# Shaping a nanobody against a HigA antidote protein

The target is a bacterial HigA family addiction module antidote protein.

Target sequence: MKKQFKNTYEPNSISPPGNTLAELLEEIGMSQKDFAKRCELPEKTINEVIEAKFSISPEIALQFQRVLGTPAEFWNSREFRYREYLACKKENEMLQKEKNCKK

Starting nanobody, numbered sequentially rather than by an antibody scheme: QVQLQESGGGLVQPGGSLRLSCAASGSVSSIRLMGWYRQDPGKGRELVALIFRKGFTDYAGSVKGRFTISRDNAKNTVYLEMSSLKPEDTAVYYCNARLRLGPDLFESFWGQGTQVTVSS

The two are predicted to dock like this:
Amino acid sequence: MKKQFKNTYEPNSISPPGNTLAELLEEIGMSQKDFAKRCELPEKTINEVIEAKFSISPEIALQFQRVLGTPAEFWNSREFRYREYLACKKENEMLQKEKNCKK
Amino acid sequence: QVQLQESGGGLVQPGGSLRLSCAASGSVSSIRLMGWYRQDPGKGRELVALIFRKGFTDYAGSVKGRFTISRDNAKNTVYLEMSSLKPEDTAVYYCNARLRLGPDLFESFWGQGTQVTVSS
């Protein structure tokens, strides 16, 4: 893995909900392994959610709510908007056009 | 124990702005995460914005770009700057604090709420 000096600034980008999950776990002092155990989910699933390689399903959002107290609706909404952003960005790249991917 | 007091709510016209405040007192050094929630009668509380002890912030998609959460550490106060307000932002807004009391002990505290009404 290589550290990059600087990437293009993207003021309209939307962060994945996994970033928020990672920050929350760090602040409350809970490891990904312990969190996965409490959620009754594979640790790989938690790792991939944090890395934005796995979607937060409504069922996973309920597990996050049960363990962290953060409402499932928050996770569902953030996942939807992140995936909507990705879809819009992918379409723009296919059409070689620049669009404001917001919602 | 932490006590939270919200203020700054009121009636505003669409497109207007408001600033909510949440003053924390008591064992404030244990606070790891603060946030703003909102609620219509008969519904669950919707998370609006989070601010972490280290300064990271996050927002519900419906308010991103319009709302800004911030903190004044000298006053132990968290703010929600709301702009471009819409009728759907009408709700009671609650401040929440999440404390780490031990390795497996976490606790959540709520304010009493402040009403925000966006109407012509």

All structures and binding effects here are computed, not measured, and may be mistaken.

## Round 1: D58T

Is D58T predicted to gain affinity? No, it is predicted to lose some. In the binder's CDR2, D58 hydrogen-bonds to target T20, rests against F74 and forms a salt bridge with R78. The variant finds no reliable pose, perhaps because small, neutral threonine offers neither a charge nor a broad surface in return. The starting sequence remains the working design.

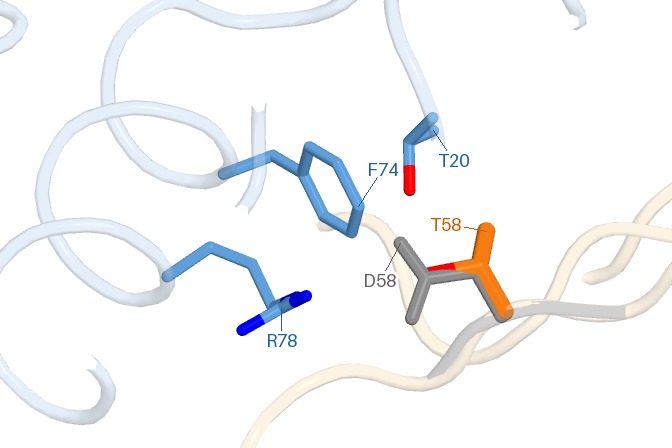
D58T overlaid on the earlier pose near target T20, F74 and R78, with the old side chain gray, the new one orange and target residues blue. These views use one predicted model apiece and draw its polar contacts as dashes; a bond that most other predictions lack is treated as absent in the text.

## Round 2: R98S/R100L

How does R98S/R100L change predicted affinity? It probably lowers it. In CDR3, R98 hydrogen-bonds to the backbone of target L68, and R100 lies against target I28. Shortening both arginines may cost too much reach, but with no dependable pose we cannot tell which change matters. Neither is kept.

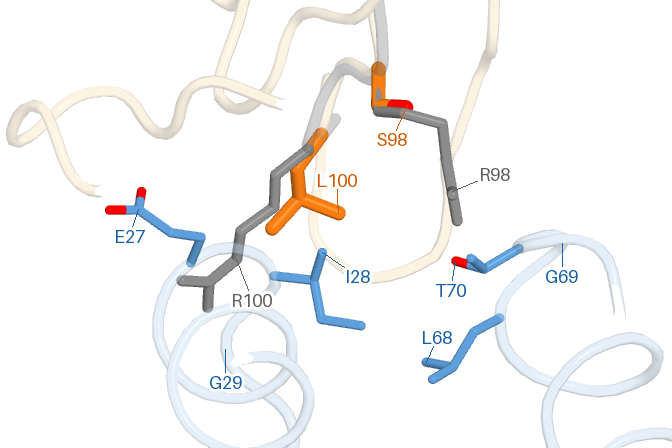
R98S/R100L overlaid on the earlier pose, with target E27, I28, L68 and G69.

## Round 3: R32K/R53Q

What is the predicted effect of R32K/R53Q on binding? Negative. Both binder arginines meet target E27, R32 of CDR1 through its backbone and R53 of CDR2 through a salt bridge. Glutamine cannot supply that charge pairing, a plausible reason why the placement becomes uncertain, though lysine may contribute. The pair is dropped.

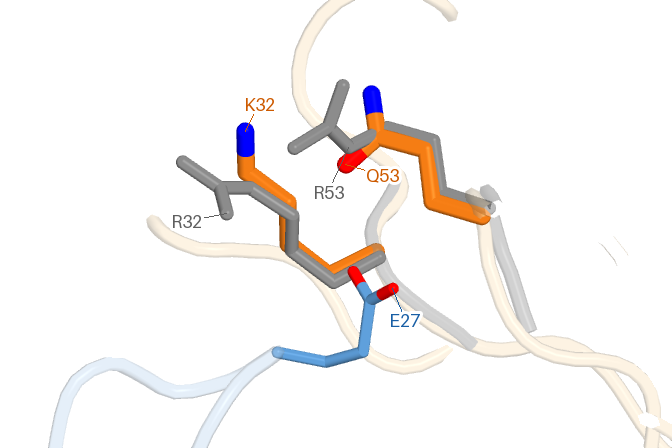
R32K/R53Q overlaid on the earlier pose beside target E27.

## Round 4: K54R/F56I

Is the K54R/F56I variant predicted to be the better binder? No, it is predicted to be worse. In CDR2, K54 pairs with target E26, while F56 covers target T20 and E23. The replacements preserve charge and hydrophobicity, yet no convincing pose emerges. The contacts do not explain why, and the working design stands.

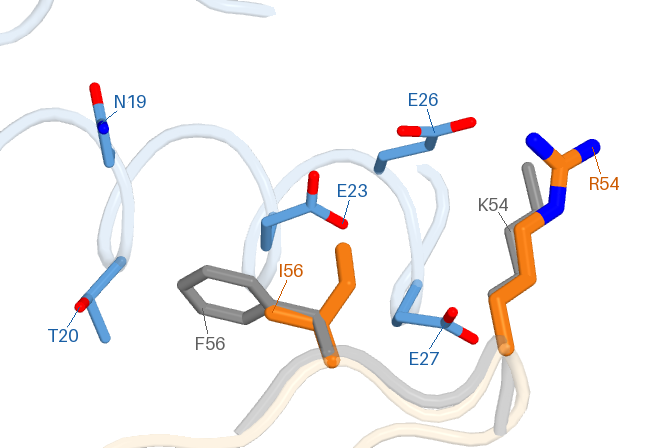
K54R/F56I overlaid on the earlier pose, with target T20, E23 and E26.

## Round 5: F52N/R53N

Should we expect F52N/R53N to gain affinity? No, the prediction is a loss. The binder's F52 spreads over target E23, L24 and E27, next to the salt bridge from R53 to E27. Asparagines remove both a nonpolar surface and a charge, which may be why the model cannot settle on a pose. Both are discarded.

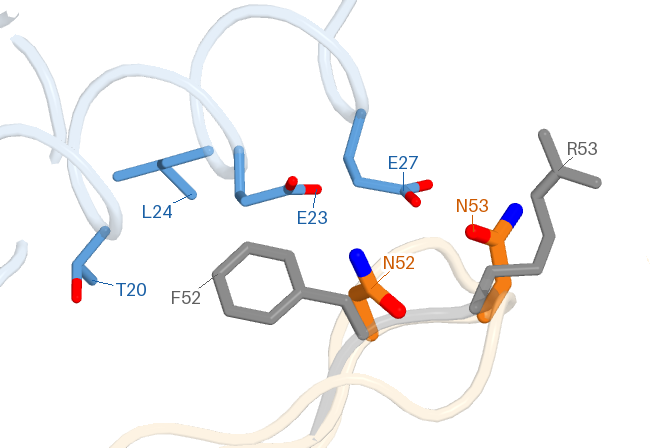
F52N/R53N overlaid on the earlier pose, with target E23, L24 and E27.

## Round 6: F52R/D104Y

How does F52R/D104Y shift the computed affinity? Probably downward. Arginine puts a charge where the binder's F52 meets target L24. Tyrosine removes the salt bridge from CDR3's D104 to target R38, but also an unfavorable approach to the like-charged D34. Without a trustworthy pose, these effects cannot be separated, and the pair is set aside.

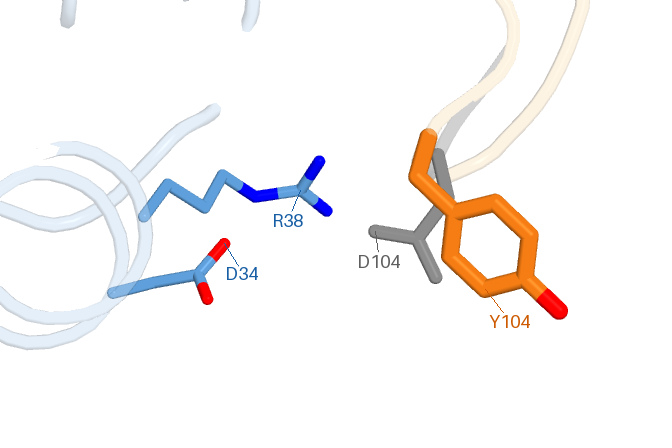
The D104Y change overlaid on the earlier pose near target D34 and R38.

## Round 7: F56N

What is the modelled effect of F56N on binding? Neutral. The binder's ring lies over target T20 and E23, whereas asparagine only grazes E23. That contact seems to contribute little in this pose. With nothing gained, F56 stays.

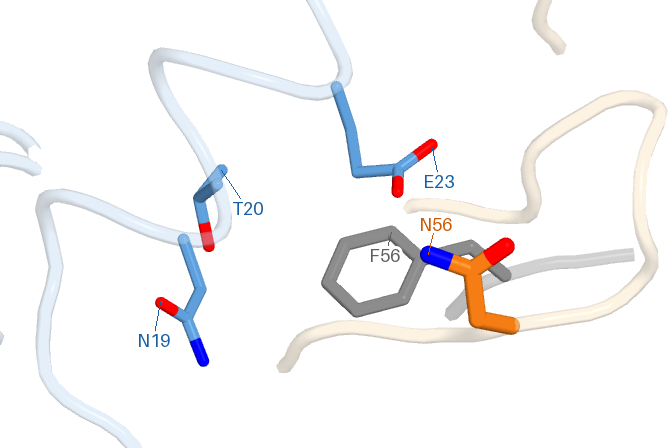
F56N beside target N19, T20 and E23.

## Round 8: Y59F/F106H

Is Y59F/F106H predicted to make the better binder? Yes, it is. Position 59 in CDR2 only brushes target F74 and R78, with either ring. In CDR3, F106 leans on target I28, while histidine finds no lasting partner.

Elsewhere, binder F56 reaches target N19, R32 eases off target E27, and R100 leaves target I28. Binder D104 also escapes the negative charge of target D34. That relief may help, but the contacts explain the gain poorly. Both changes enter the working design.

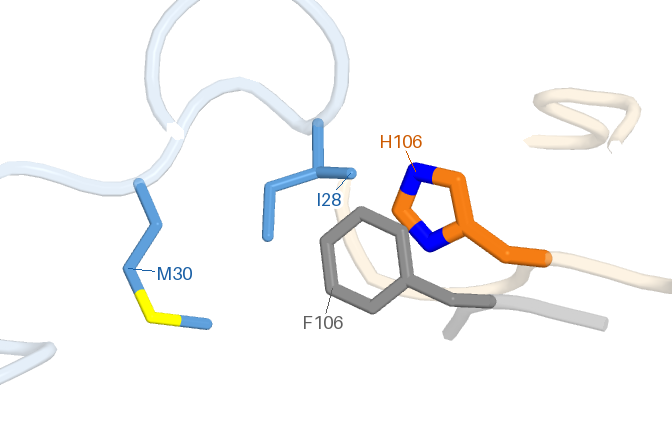
The F106H change with target I28 and M30.

## Round 9: R32M/D58F

Is R32M/D58F a predicted gain in affinity? Yes, computed affinity improves. The binder's R32, by now scarcely touching target E27, becomes a methionine against target G69. F58 gives up aspartate's hydrogen bond to target T20 and salt bridge to R78, and lies along the target helix at F74, S77, R78 and R81. A ring can suit such a site because arginines offer long stems and flat ends to stack against.

The pose shifts too. Binder L33, L47 and L50 pick up target T70, E73 and P71 respectively, while Y37, L47 and F52 let go of target P71, F74 and E23. Broader nonpolar contact may explain the gain, though neither change can be credited alone. Both are carried forward.

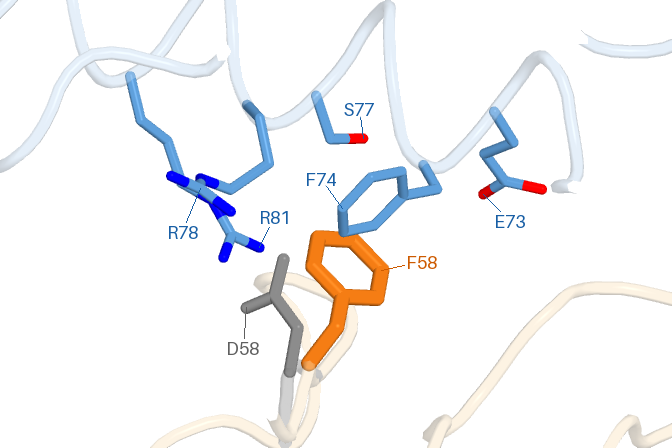
The D58F change with target F74, S77, R78 and R81, the earlier binder overlaid on the variant's pose.

## Round 10: D104Y

How does D104Y alone change predicted affinity? It probably raises it. The binder's aspartate offers only a salt bridge to target R38. Tyrosine rests against target M30, D34 and R38 and hydrogen-bonds to D34, so a ring with a polar tip seems well matched to this mixed surface.

Nearby, binder R98 settles against target G69, and R100 moves its backbone-directed hydrogen bond from target V67 to L68. Binder K54 and H106 lose their links to target E27 and G69. Y104 is kept, and its setback in round 6 may have come from F52R or from the earlier pose.

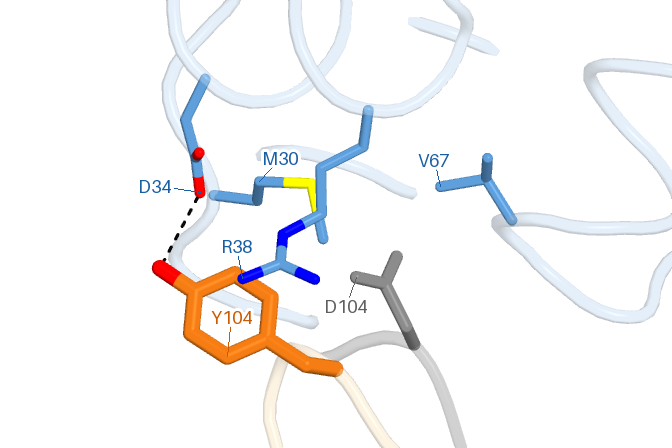
D104Y with target M30, D34, R38 and V67.

## Round 11: G55Y

What is the predicted effect of G55Y on binding? Strongly negative. The binder's G55 has no steady contact with the target, yet tyrosine here leaves no credible pose. Glycine allows backbone angles that other residues resist, so the ring may distort CDR2 or simply lack room. G55 stays.

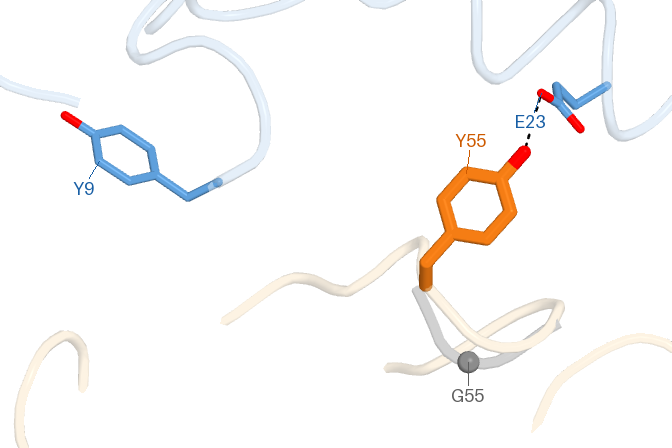
G55Y near target Y9 and E23.

## Round 12: F56Y/T57W

Is the F56Y/T57W variant expected to bind better? No, it is expected to bind worse. Binder F56 now sits against target F74, whereas tyrosine meets target E23 and hydrogen-bonds to it. Position 57 makes no lasting contact as either residue. Trading aromatic contact for a hydrogen bond may be a poor exchange, though tryptophan could also disturb the loop. Neither is adopted.

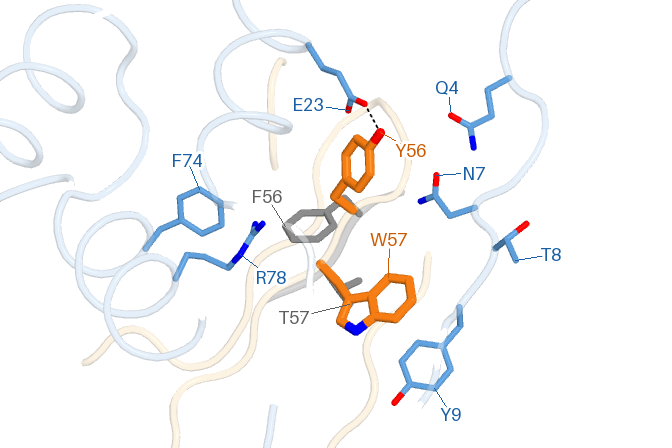
F56Y/T57W with target residues including Y9, E23, F74 and R78.

## Round 13: L50Y/Y104I

Does L50Y/Y104I gain affinity in the model? No, predicted affinity falls sharply. CDR2's L50 fits against target P71 and F74, where tyrosine may be too large. Isoleucine at binder position 104 cannot hydrogen-bond to target D34. Either could explain the lack of a reliable pose, and both are dropped.

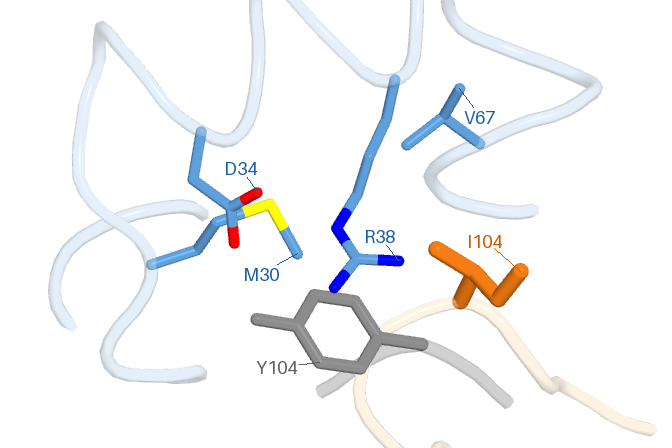
The Y104I change with target M30, D34 and R38.

## Round 14: R98V

What does R98V do to predicted affinity? It probably raises it. The binder's arginine touches target G69 and hydrogen-bonds to its backbone. Valine keeps the touch without the bond, and binder L47 regains target F74. A compact nonpolar group may fit this target loop more cheaply than a long, charged one. V98 joins the working design.

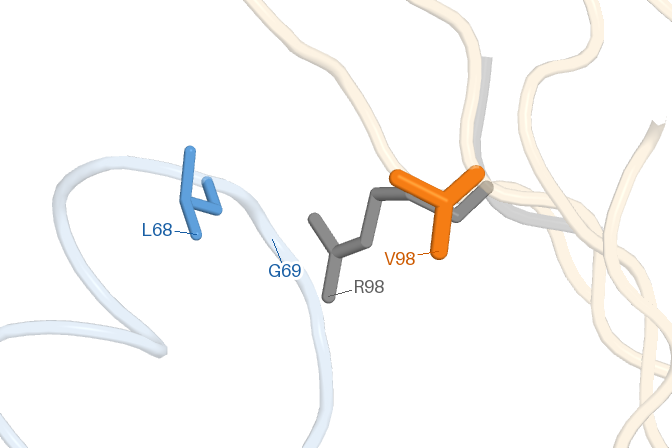
R98V beside target L68 and G69.

## Round 15: F58L/R100I

How would we sum up the computed effect of F58L/R100I on binding? Strongly negative. Of the target helix that binder F58 spans, leucine reaches only F74. Isoleucine at binder position 100 keeps target I28 but loses L68 and the hydrogen bond to its backbone. The pose shifts, bringing binder M32 to target T70 and pulling L47 off target F74. Both replacements appear too short, though their shares are unknown, and neither is kept.

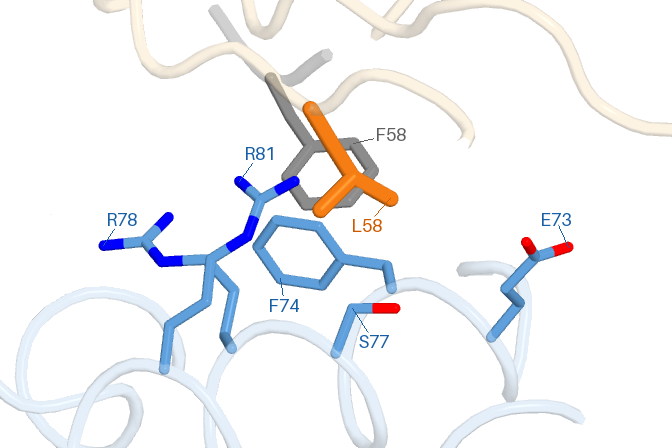
The F58L change with target F74, S77, R78 and R81.

## Round 16: Y104P

Is the Y104P variant predicted to be the better binder? No, it is predicted to be worse. Proline makes a backbone hydrogen bond to target R38, but gives up tyrosine's contact with M30 and its bond to D34. Farther away, binder L47 loses target F74, and F58 and F59 lose target R81. The ring seems to steady more than its own site, so Y104 remains.

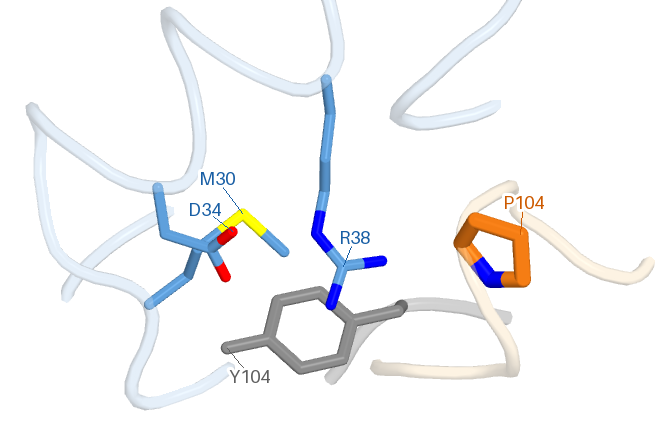
Y104P with target M30, D34 and R38.

## Round 17: F59N

Is F59N a predicted gain in affinity? No, computed affinity is about the same. Binder position 59 hydrogen-bonds to target R81 through its backbone, which asparagine does equally well, so the side chain probably matters little. Binder H106 adds a bond to the backbone of target G69 without evident benefit. F59 stays.

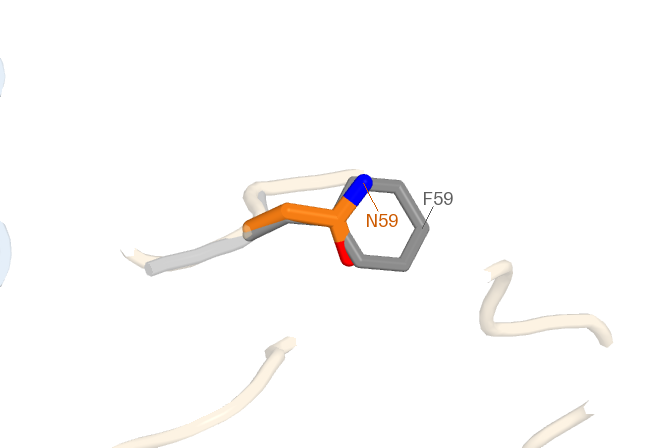
F59N, with no target residue close enough to be drawn.

## Round 18: F52Y/P103V

How does F52Y/P103V change expected affinity? It probably lowers it greatly, and no clear pose remains. Binder F52 nestles among target L24, T70 and F74, where an added hydroxyl may be hard to bury. P103 only skims target I28 and M30, but its rigidity may hold CDR3 in shape. Either change could be responsible, and both are discarded.

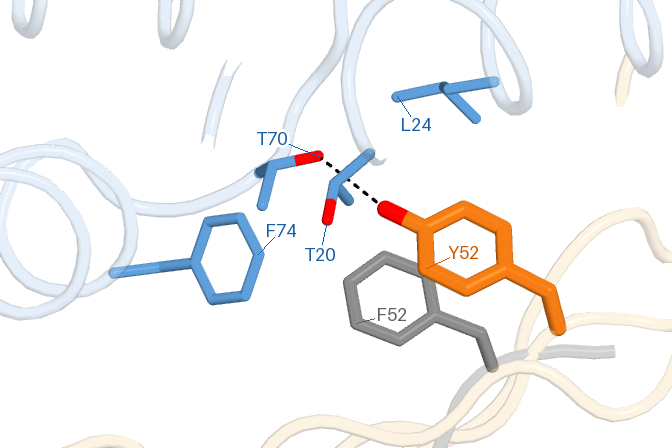
The F52Y change with target T20, L24, T70 and F74.

## Round 19: R53S

What is the predicted effect of R53S on binding? Negative. The binder's serine still hydrogen-bonds to target E27, but the salt bridge is gone. The variants with glutamine or asparagine here also fared worse, which suggests that the charge matters. R53 stays.

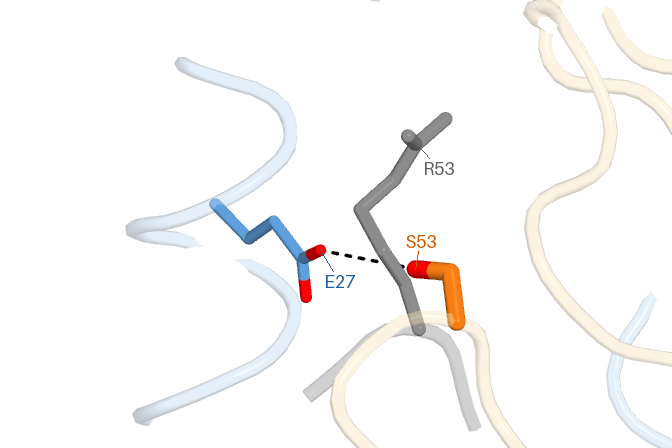
R53S beside target E27.

## What this target wants from a binder

The best design comes from round 14 and carries R32M/D58F/Y59F/R98V/D104Y/F106H. It is predicted to bind far better than the start, with a confidently modelled interface.

Final sequence: QVQLQESGGGLVQPGGSLRLSCAASGSVSSIMLMGWYRQDPGKGRELVALIFRKGFTFFAGSVKGRFTISRDNAKNTVYLEMSSLKPEDTAVYYCNAVLRLGPYLHESFWGQGTQVTVSS

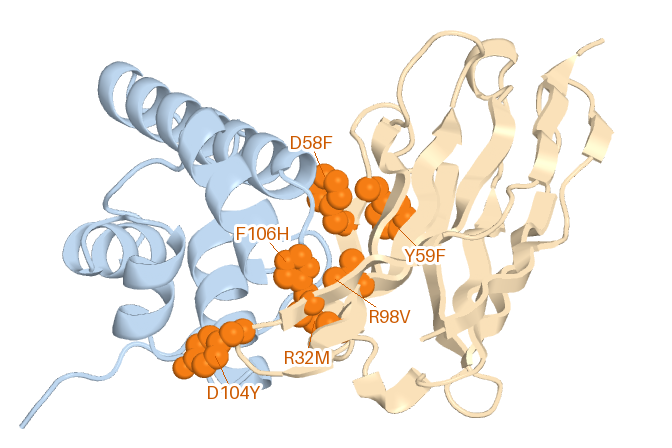
The final complex, with the target pale blue, the binder pale orange and side chains that differ from the start as orange spheres.

The predictions favor a nonpolar core over target L24, T70, P71 and F74, supplied by binder M32, L33, L47, L50 and F52. Beside it, they favor phenylalanines at binder positions 56 and 58, the latter spanning the target helix from F74 to R81.

In CDR3, they favor a compact valine at 98 against target G69, and tyrosine at 104 to cover target M30 and R38 while bonding to D34. Binder H106 ends up against target L68 and G69 and bonds to the backbone of R66, though its own contribution is never isolated. Arginine appears useful at binder position 53, opposite target E27, and probably at 100, reaching the backbone of target L68. Binder position 59 works through its backbone and seems tolerant.

The predictions disfavor bulk at binder G55, loss of the charge at 53 and loss of the ring at 104. With less certainty, since these changes come in pairs, they also disfavor polar or larger side chains at 50 and 52, and shorter ones in place of F58 and R100.